# Minibinder variants against a bacterial NlpC/P60 family lipoprotein

The site on this bacterial NlpC/P60 family lipoprotein posed a mixed chemical problem. Its tyrosines and tryptophan offered broad nonpolar faces, but among them lay histidines, an aspartate and loop backbone, polar groups that are costly to bury without partners.

Target sequence: MFYVELVINLTVAHFDNATAQAIMNEALKYQGWKYVYGGSNPNTSFDCSGLVQWCYGKAGISLPRTAQAQYDATQHLPLSQAKAGDLVFFHSTYNAGSYVTHVGIYVGNNQMYHAGDPIGYADLNSSYWQQHLIGAGRVKQ

Starting binder, a helical chain of 67 residues: MEEMERLSKEYFRRFQEIYDEYERTGDKDRFAREAKRAWEEIMRGTKDSDLRMIAYKIYDSYKEKVQ

Backbone model:
Amino acid sequence: MFYVELVINLTVAHFDNATAQAIMNEALKYQGWKYVYGGSNPNTSFDCSGLVQWCYGKAGISLPRTAQAQYDATQHLPLSQAKAGDLVFFHSTYNAGSYVTHVGIYVGNNQMYHAGDPIGYADLNSSYWQQHLIGAGRVKQ
Amino acid sequence: MEEMERLSKEYFRRFQEIYDEYERTGDKDRFAREAKRAWEEIMRGTKDSDLRMIAYKIYDSYKEKVQ
């Protein structure tokens, strides 16, 4: 199962760099947790950009609070060139005042880890996520 | 999936109708009751984690428009 393999692979240093591994090690602590609008830390649980901000922050990288601001702060690239740890951004998942409405952490194999309800993995091959895809974003390290 | 896109559009439509009634009447209490009921019905019927989060975000976005 991909979930089990990812957990096992994280213990054997599967990611391209130590920072991406640290980000995902932190993110996996919250698997199965409820989505909470406005949440940005383990005391509150998380929304999409709050989870990203927290996990990157624990790896020493400060990101802004909102998905739109995270998009603006990253180097954009097509999803086909994304690596594990890169962010992935979406539009029109709800009626927001911003272009970017959702963000997740790319984990390879066309999968993302994100704050769904509950927090966990999503398949980027689904027609829904493909129709809403903006692209990937790489955080400078 | 085509069904997830269809359901997300259905959720937008339901909340937009409730919001349109609020814009006509100014009745915040009625909006709050009807929007919460609609959201609860959606969440009872939905197990897909992505769709549940999407419904939650749509509900919250319309609540913010009324604030």

Each step mutated the running best binder and was compared with it. All structures and effects on binding were computed, not measured.

## Step 1: Valine in place of Ile54

Valine in place of Ile54, in helix 3, was predicted to leave binding about the same and was not kept. Both side chains rested against target Tyr128, so the extra carbon appeared dispensable.

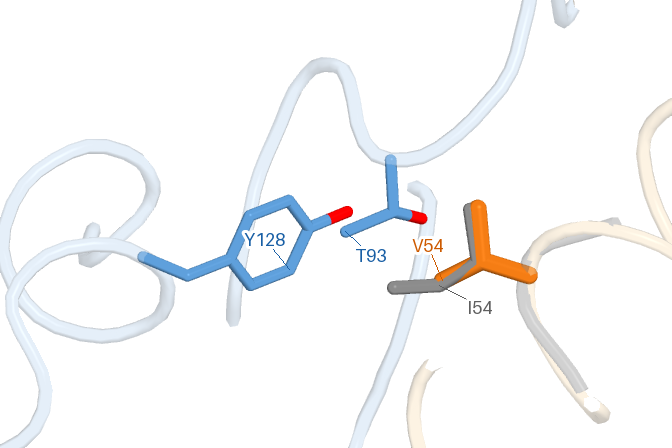
Valine (orange) in place of Ile54 (gray), with target Thr93 and Tyr128 in blue. Here and below, any dashes link polar atoms that lie close in one sampled model; some don't hold up in repeat predictions, and the text doesn't count them.

## Step 2: Glutamate in place of Phe12

Glutamate in place of Phe12, in helix 1, was predicted to improve binding greatly and entered the running best. The phenyl ring had lain against target Tyr94 and Asn95; glutamate kept the Asn95 contact and hydrogen-bonded to that residue's backbone. A polar partner apparently suited this loop, even though binder Met53 lost contact with target Trp129, and binder Ile58 with target Tyr94.

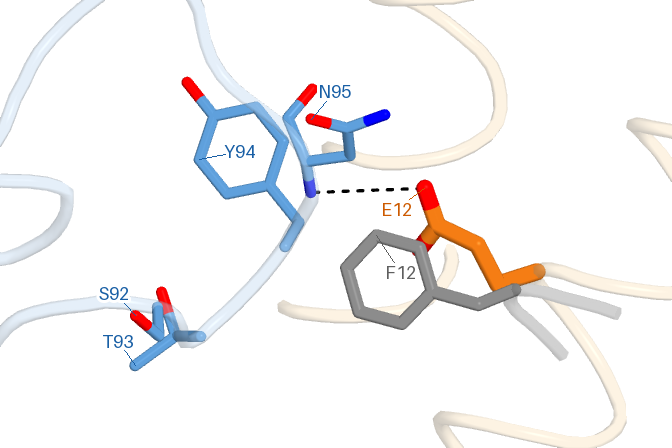
Glutamate in place of Phe12, with target Tyr94 and Asn95.

## Step 3: Leucine in place of Met53, valine in place of Ile54

Leucine in place of Met53 and valine in place of Ile54 were expected to hurt badly and were discarded. No reliable binding pose emerged. Since valine alone had been neutral earlier, the likelier cause was branched leucine fitting poorly where flexible methionine had met target Tyr35, His102 and Gly116.

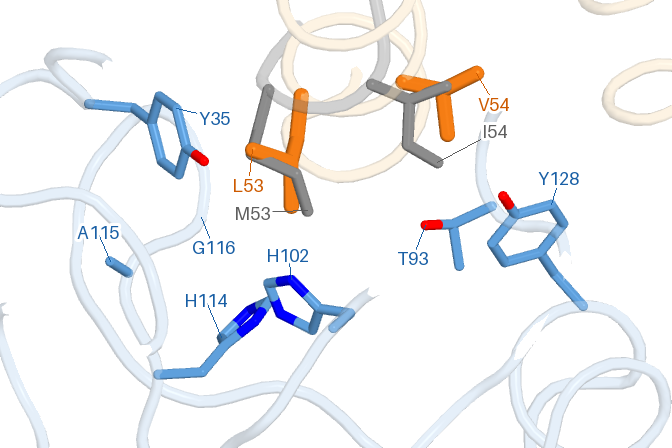
Leucine and valine in place of Met53 and Ile54, with target Tyr35, His102 and Tyr128.

## Step 4: Histidine in place of Lys57

Histidine in place of Lys57, in helix 3, was predicted to impair binding severely and was dropped. It still touched target Tyr35 and Tyr94, but traded hydrogen bonds to target His102 and the Thr101 backbone for one to Tyr35. The short, rigid ring probably could not reach lysine's partners.

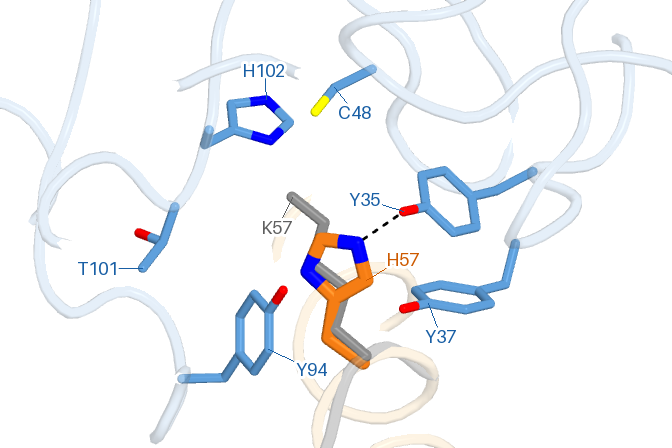
Histidine in place of Lys57, with target Tyr35, Tyr94, Thr101 and His102.

## Step 5: Glycine in place of Arg52, tyrosine in place of Ser61

Glycine in place of Arg52 with tyrosine in place of Ser61 was expected to hurt greatly, so the running best stood. The binder could not be placed with confidence. Glycine removed the side chain that formed a salt bridge with target Asp117 and may have loosened helix 3, while tyrosine may have crowded target Tyr94, which serine had touched.

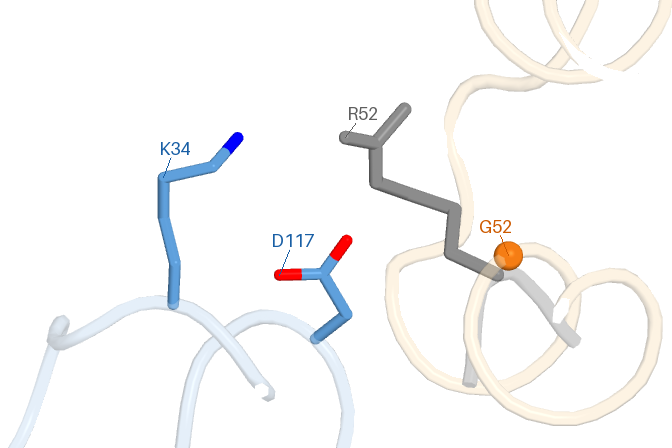
Glycine in place of Arg52, laid onto the earlier design's pose, with target Lys34 and Asp117.

## Step 6: Tyrosine in place of Met53, glutamine in place of Lys57

Together, tyrosine in place of Met53 and glutamine in place of Lys57 were predicted to impair binding sharply and were not kept. Both original residues had contacted target Tyr35 and His102. Without a dependable pose, neither mutation could be singled out.

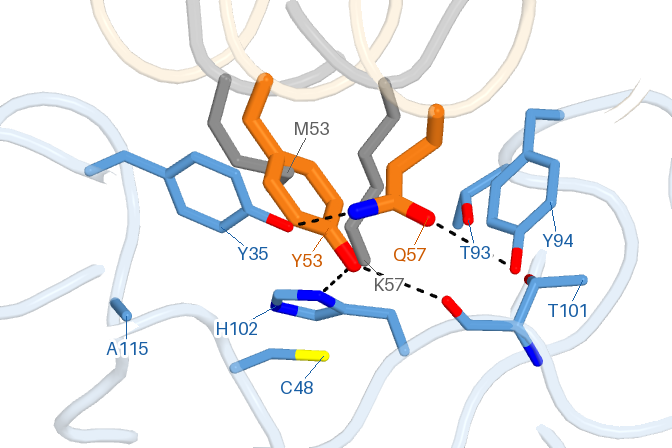
Tyrosine and glutamine in place of Met53 and Lys57, with target Tyr35, Tyr94 and His102.

## Step 7: Glutamate in place of Asp60

Glutamate in place of Asp60, in helix 3, was expected to help and was carried forward. Both acids lay against target Tyr37, but binder Tyr56 and Lys57 now met that ring too. The added methylene may have let the helix settle more snugly around it.

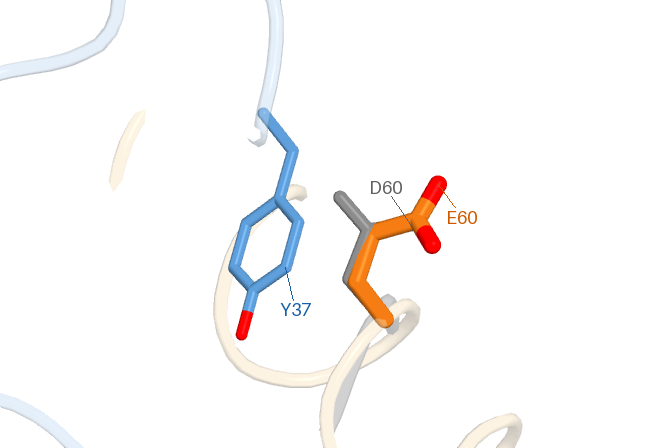
Glutamate in place of Asp60, with target Tyr37.

## Step 8: Proline in place of Asp50

Proline in place of Asp50 was predicted to impair binding heavily and was rejected. Near the start of helix 3, aspartate had hydrogen-bonded to target His114 and Trp129. Proline's side chain cannot make those bonds, which may explain why no convincing complex was modelled.

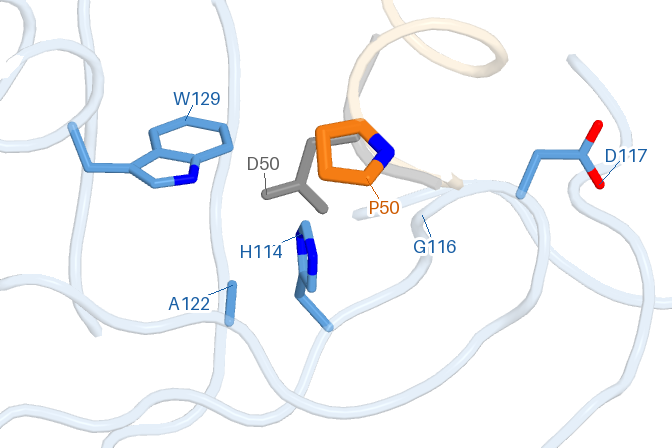
Proline in place of Asp50, laid onto the earlier design's pose, with target His114 and Trp129.

## Step 9: Arginine in place of Glu5, leucine in place of Asp50

Arginine in place of Glu5 and leucine in place of Asp50 were expected to hurt severely and were set aside. The pose was uncertain. Glu5, in helix 1, had touched target Tyr128 and hydrogen-bonded to His132. Losing Asp50's polar bonds was again a plausible cause, although the charge reversal could have contributed.

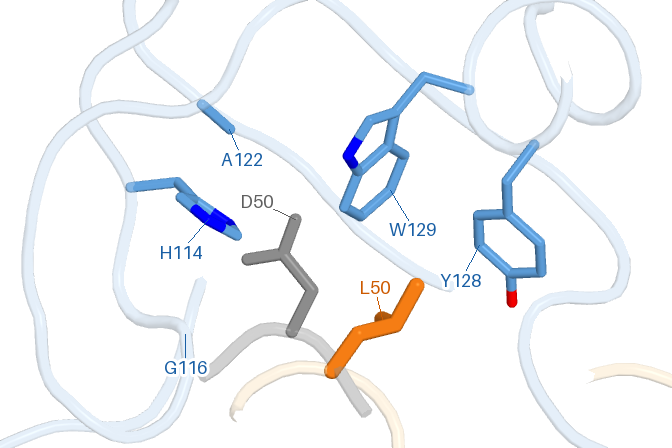
Leucine in place of Asp50, with target His114, Tyr128 and Trp129.

## Step 10: Arginine in place of Met53, methionine in place of Lys57

Arginine in place of Met53 with methionine in place of Lys57 was predicted to impair binding greatly and was dropped. No trustworthy pose remained. Possible costs included burying a charge at position 53 and losing lysine's hydrogen bonds to target Thr101 and His102.

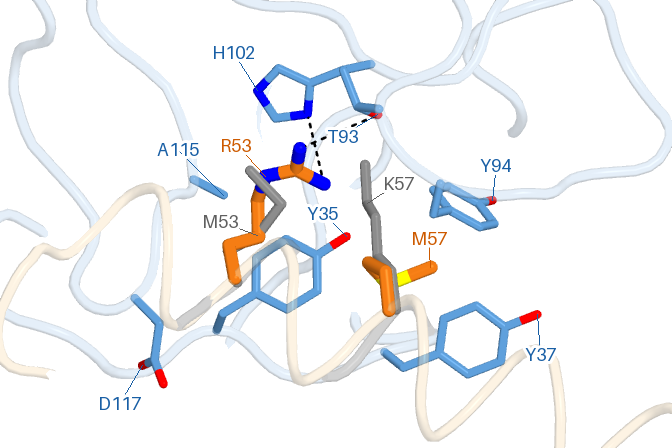
Arginine and methionine in place of Met53 and Lys57, with target Tyr35, Tyr94 and His102.

## Step 11: Histidine in place of Arg52, tyrosine in place of Glu60

Histidine in place of Arg52 and tyrosine in place of Glu60 were expected to hurt badly and were not retained. Histidine avoided arginine's like-charge approach to target Lys34 and hydrogen-bonded to target Asp117, but the salt bridge disappeared. Tyrosine stayed against target Tyr37, while binder Lys57 lost that contact.

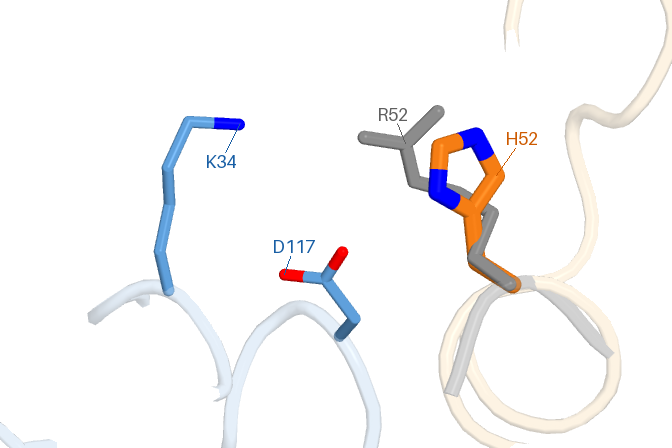
Histidine in place of Arg52, with target Lys34 and Asp117.

## Step 12: Serine in place of Glu5, glutamate in place of Ser49

Serine in place of Glu5 plus glutamate in place of Ser49 was predicted to impair binding sharply and was discarded. The binder's placement was unresolved. Ser49 had shared a backbone hydrogen bond with target Asp117, which might repel an incoming acid; losing Glu5's bond to target His132 may also have mattered.

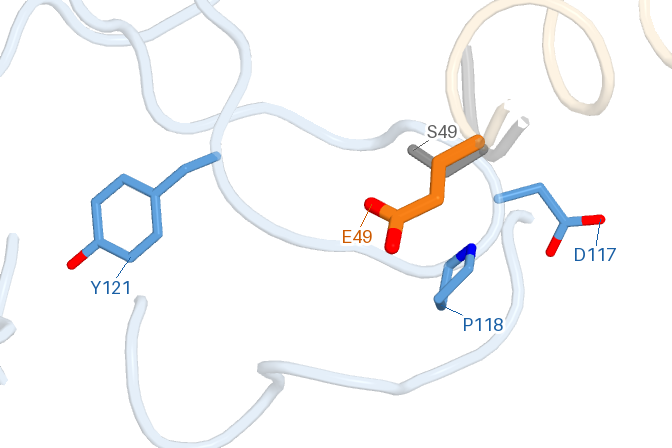
Glutamate in place of Ser49, with target Asp117, Pro118 and Tyr121.

## Step 13: Glutamate in place of Met1, alanine in place of Lys57

Glutamate in place of Met1 and alanine in place of Lys57 were expected to hurt greatly, leaving the running best unchanged. The terminal residue lost its backbone hydrogen bond to target Ser127. Alanine still touched target Tyr37 and Tyr94 but gave up the Tyr35 contact and the bonds to Thr101 and His102, plausibly the larger cost. Binder Glu64 also lost its hydrogen bond to target Tyr37.

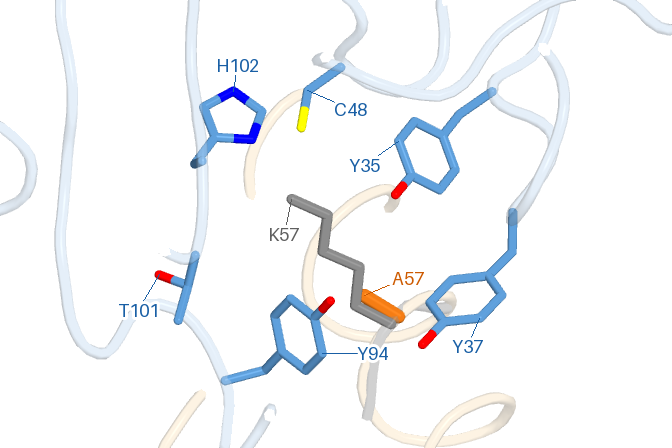
Alanine in place of Lys57, with target Tyr37, Tyr94, Thr101 and His102.

## Step 14: Serine in place of Glu2, threonine in place of Tyr56

Serine in place of Glu2 and threonine in place of Tyr56 were predicted to improve binding, and both joined the running best. Position 2, in the terminal loop, only grazed the target before and after. Threonine, in helix 3, kept contact with target Tyr35 but not Tyr37. These contacts did not explain the gain or show which mutation supplied it.

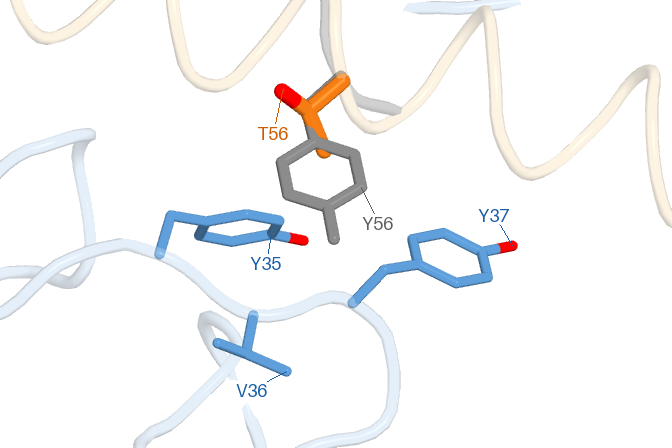
Threonine in place of Tyr56, with target Tyr35, Val36 and Tyr37.

## Step 15: Tyrosine in place of Glu60

Tyrosine in place of Glu60 was expected neither to help nor to hurt and was not adopted. It preserved the contact with target Tyr37, which binder Lys57 again lost. This pointed to the Arg52 mutation as the main liability in step 11, although neighbouring position 56 had since changed.

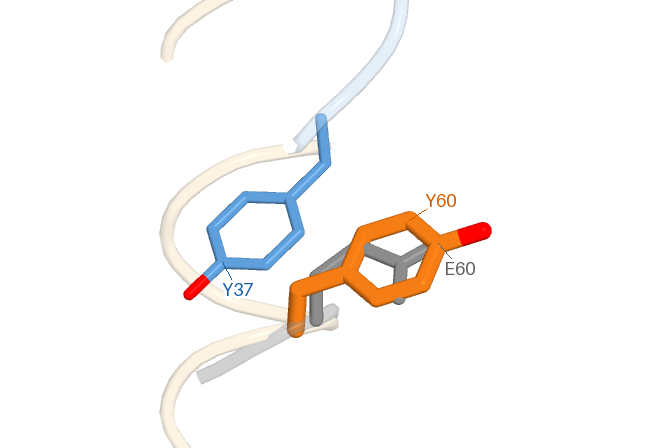
Tyrosine in place of Glu60, with target Tyr37.

## Step 16: Arginine in place of Met4

With arginine in place of Met4, in helix 1, predicted binding hardly changed, and methionine stayed. Methionine had touched target Tyr128 and Trp129, whereas arginine met only Tyr128, suggesting that the tryptophan contact added little.

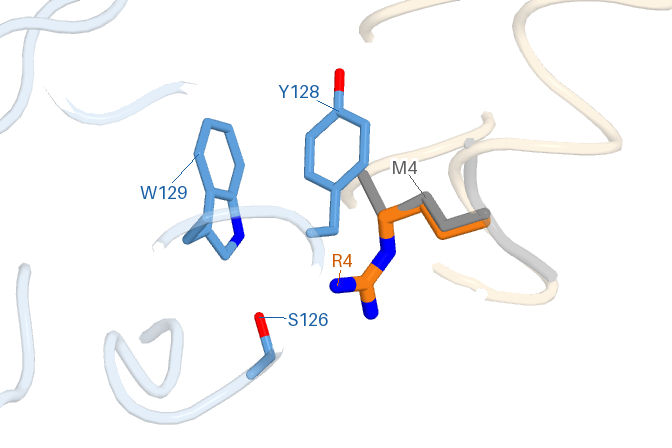
Arginine in place of Met4, with target Ser126, Tyr128 and Trp129.

## Step 17: Glutamine in place of Lys57

Glutamine in place of Lys57 was expected to make little difference and was not kept. It lost target Tyr37 and Thr101, but still lay against Tyr35 and Tyr94, retained the His102 hydrogen bond and added one to Thr93. Hydrogen bonding at this reach therefore seemed more important than charge, and tyrosine at binder position 53 became the likelier problem in step 6.

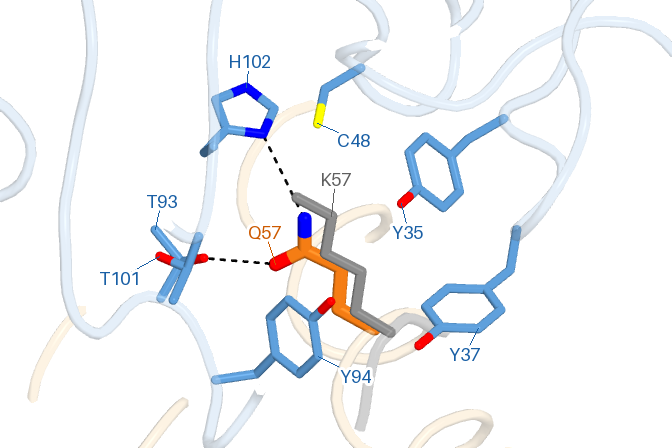
Glutamine in place of Lys57, with target Tyr35, Thr93, Tyr94 and His102.

## Step 18: Lysine in place of Met4

Lysine in place of Met4 left predicted binding about level, and the running best stood. Like arginine, it contacted target Tyr128 but not Trp129, its aliphatic stem presumably standing in for methionine.

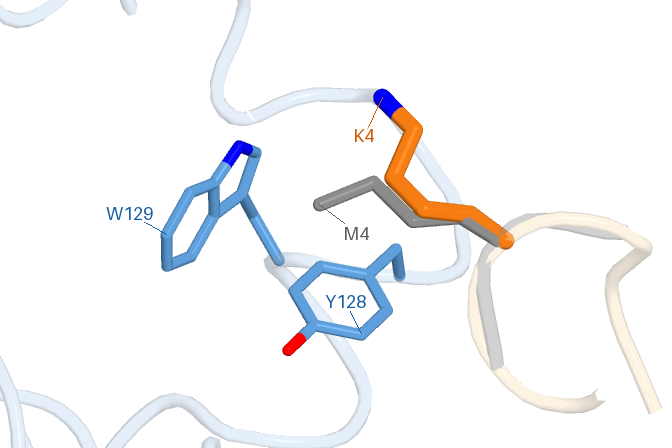
Lysine in place of Met4, with target Tyr128 and Trp129.

## The overall best design

The design from step 14 ranked best, with predicted binding far better than that of the start. It carried serine in place of Glu2, glutamate in place of Phe12, threonine in place of Tyr56 and glutamate in place of Asp60.

Final sequence: MSEMERLSKEYERRFQEIYDEYERTGDKDRFAREAKRAWEEIMRGTKDSDLRMIATKIYESYKEKVQ

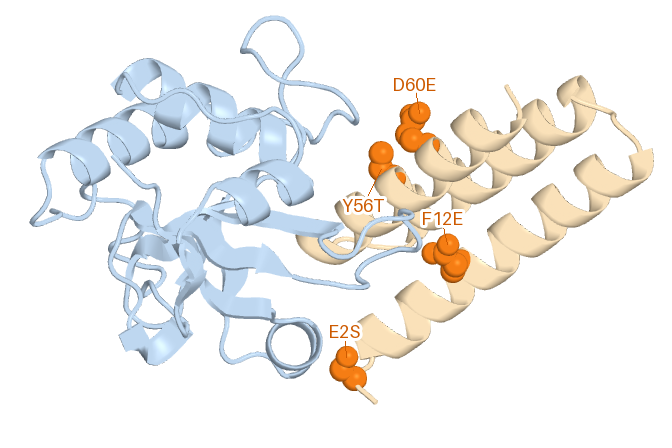
The final complex, with the target pale blue, the binder pale orange and side chains that differ from the start as orange spheres.

## What the target wants from a binder

The predictions favored an interface carried by binder helix 3: aspartate at 50 for target His114 and Trp129, arginine at 52 for target Asp117, and methionine at 53 against target Tyr35, His102 and Gly116. The evidence for 52 and 53 came from paired mutations. Position 57 suited a flexible hydrogen-bonding side chain, lysine or glutamine, that reached target His102.

Around this core, they favored glutamate over phenylalanine at 12, beside target Asn95, and glutamate over aspartate at 60, against target Tyr37. Tyrosine at 60, valine at 54 and long basic residues at 4 were tolerated.

They argued against histidine at 57 and proline at 50. Less certainly, because these came in pairs, they disfavored branched, aromatic or charged residues at 53, nonpolar ones at 50 or 57, an acid at 49, tyrosine at 61, and removal of binder Arg52 or Glu5.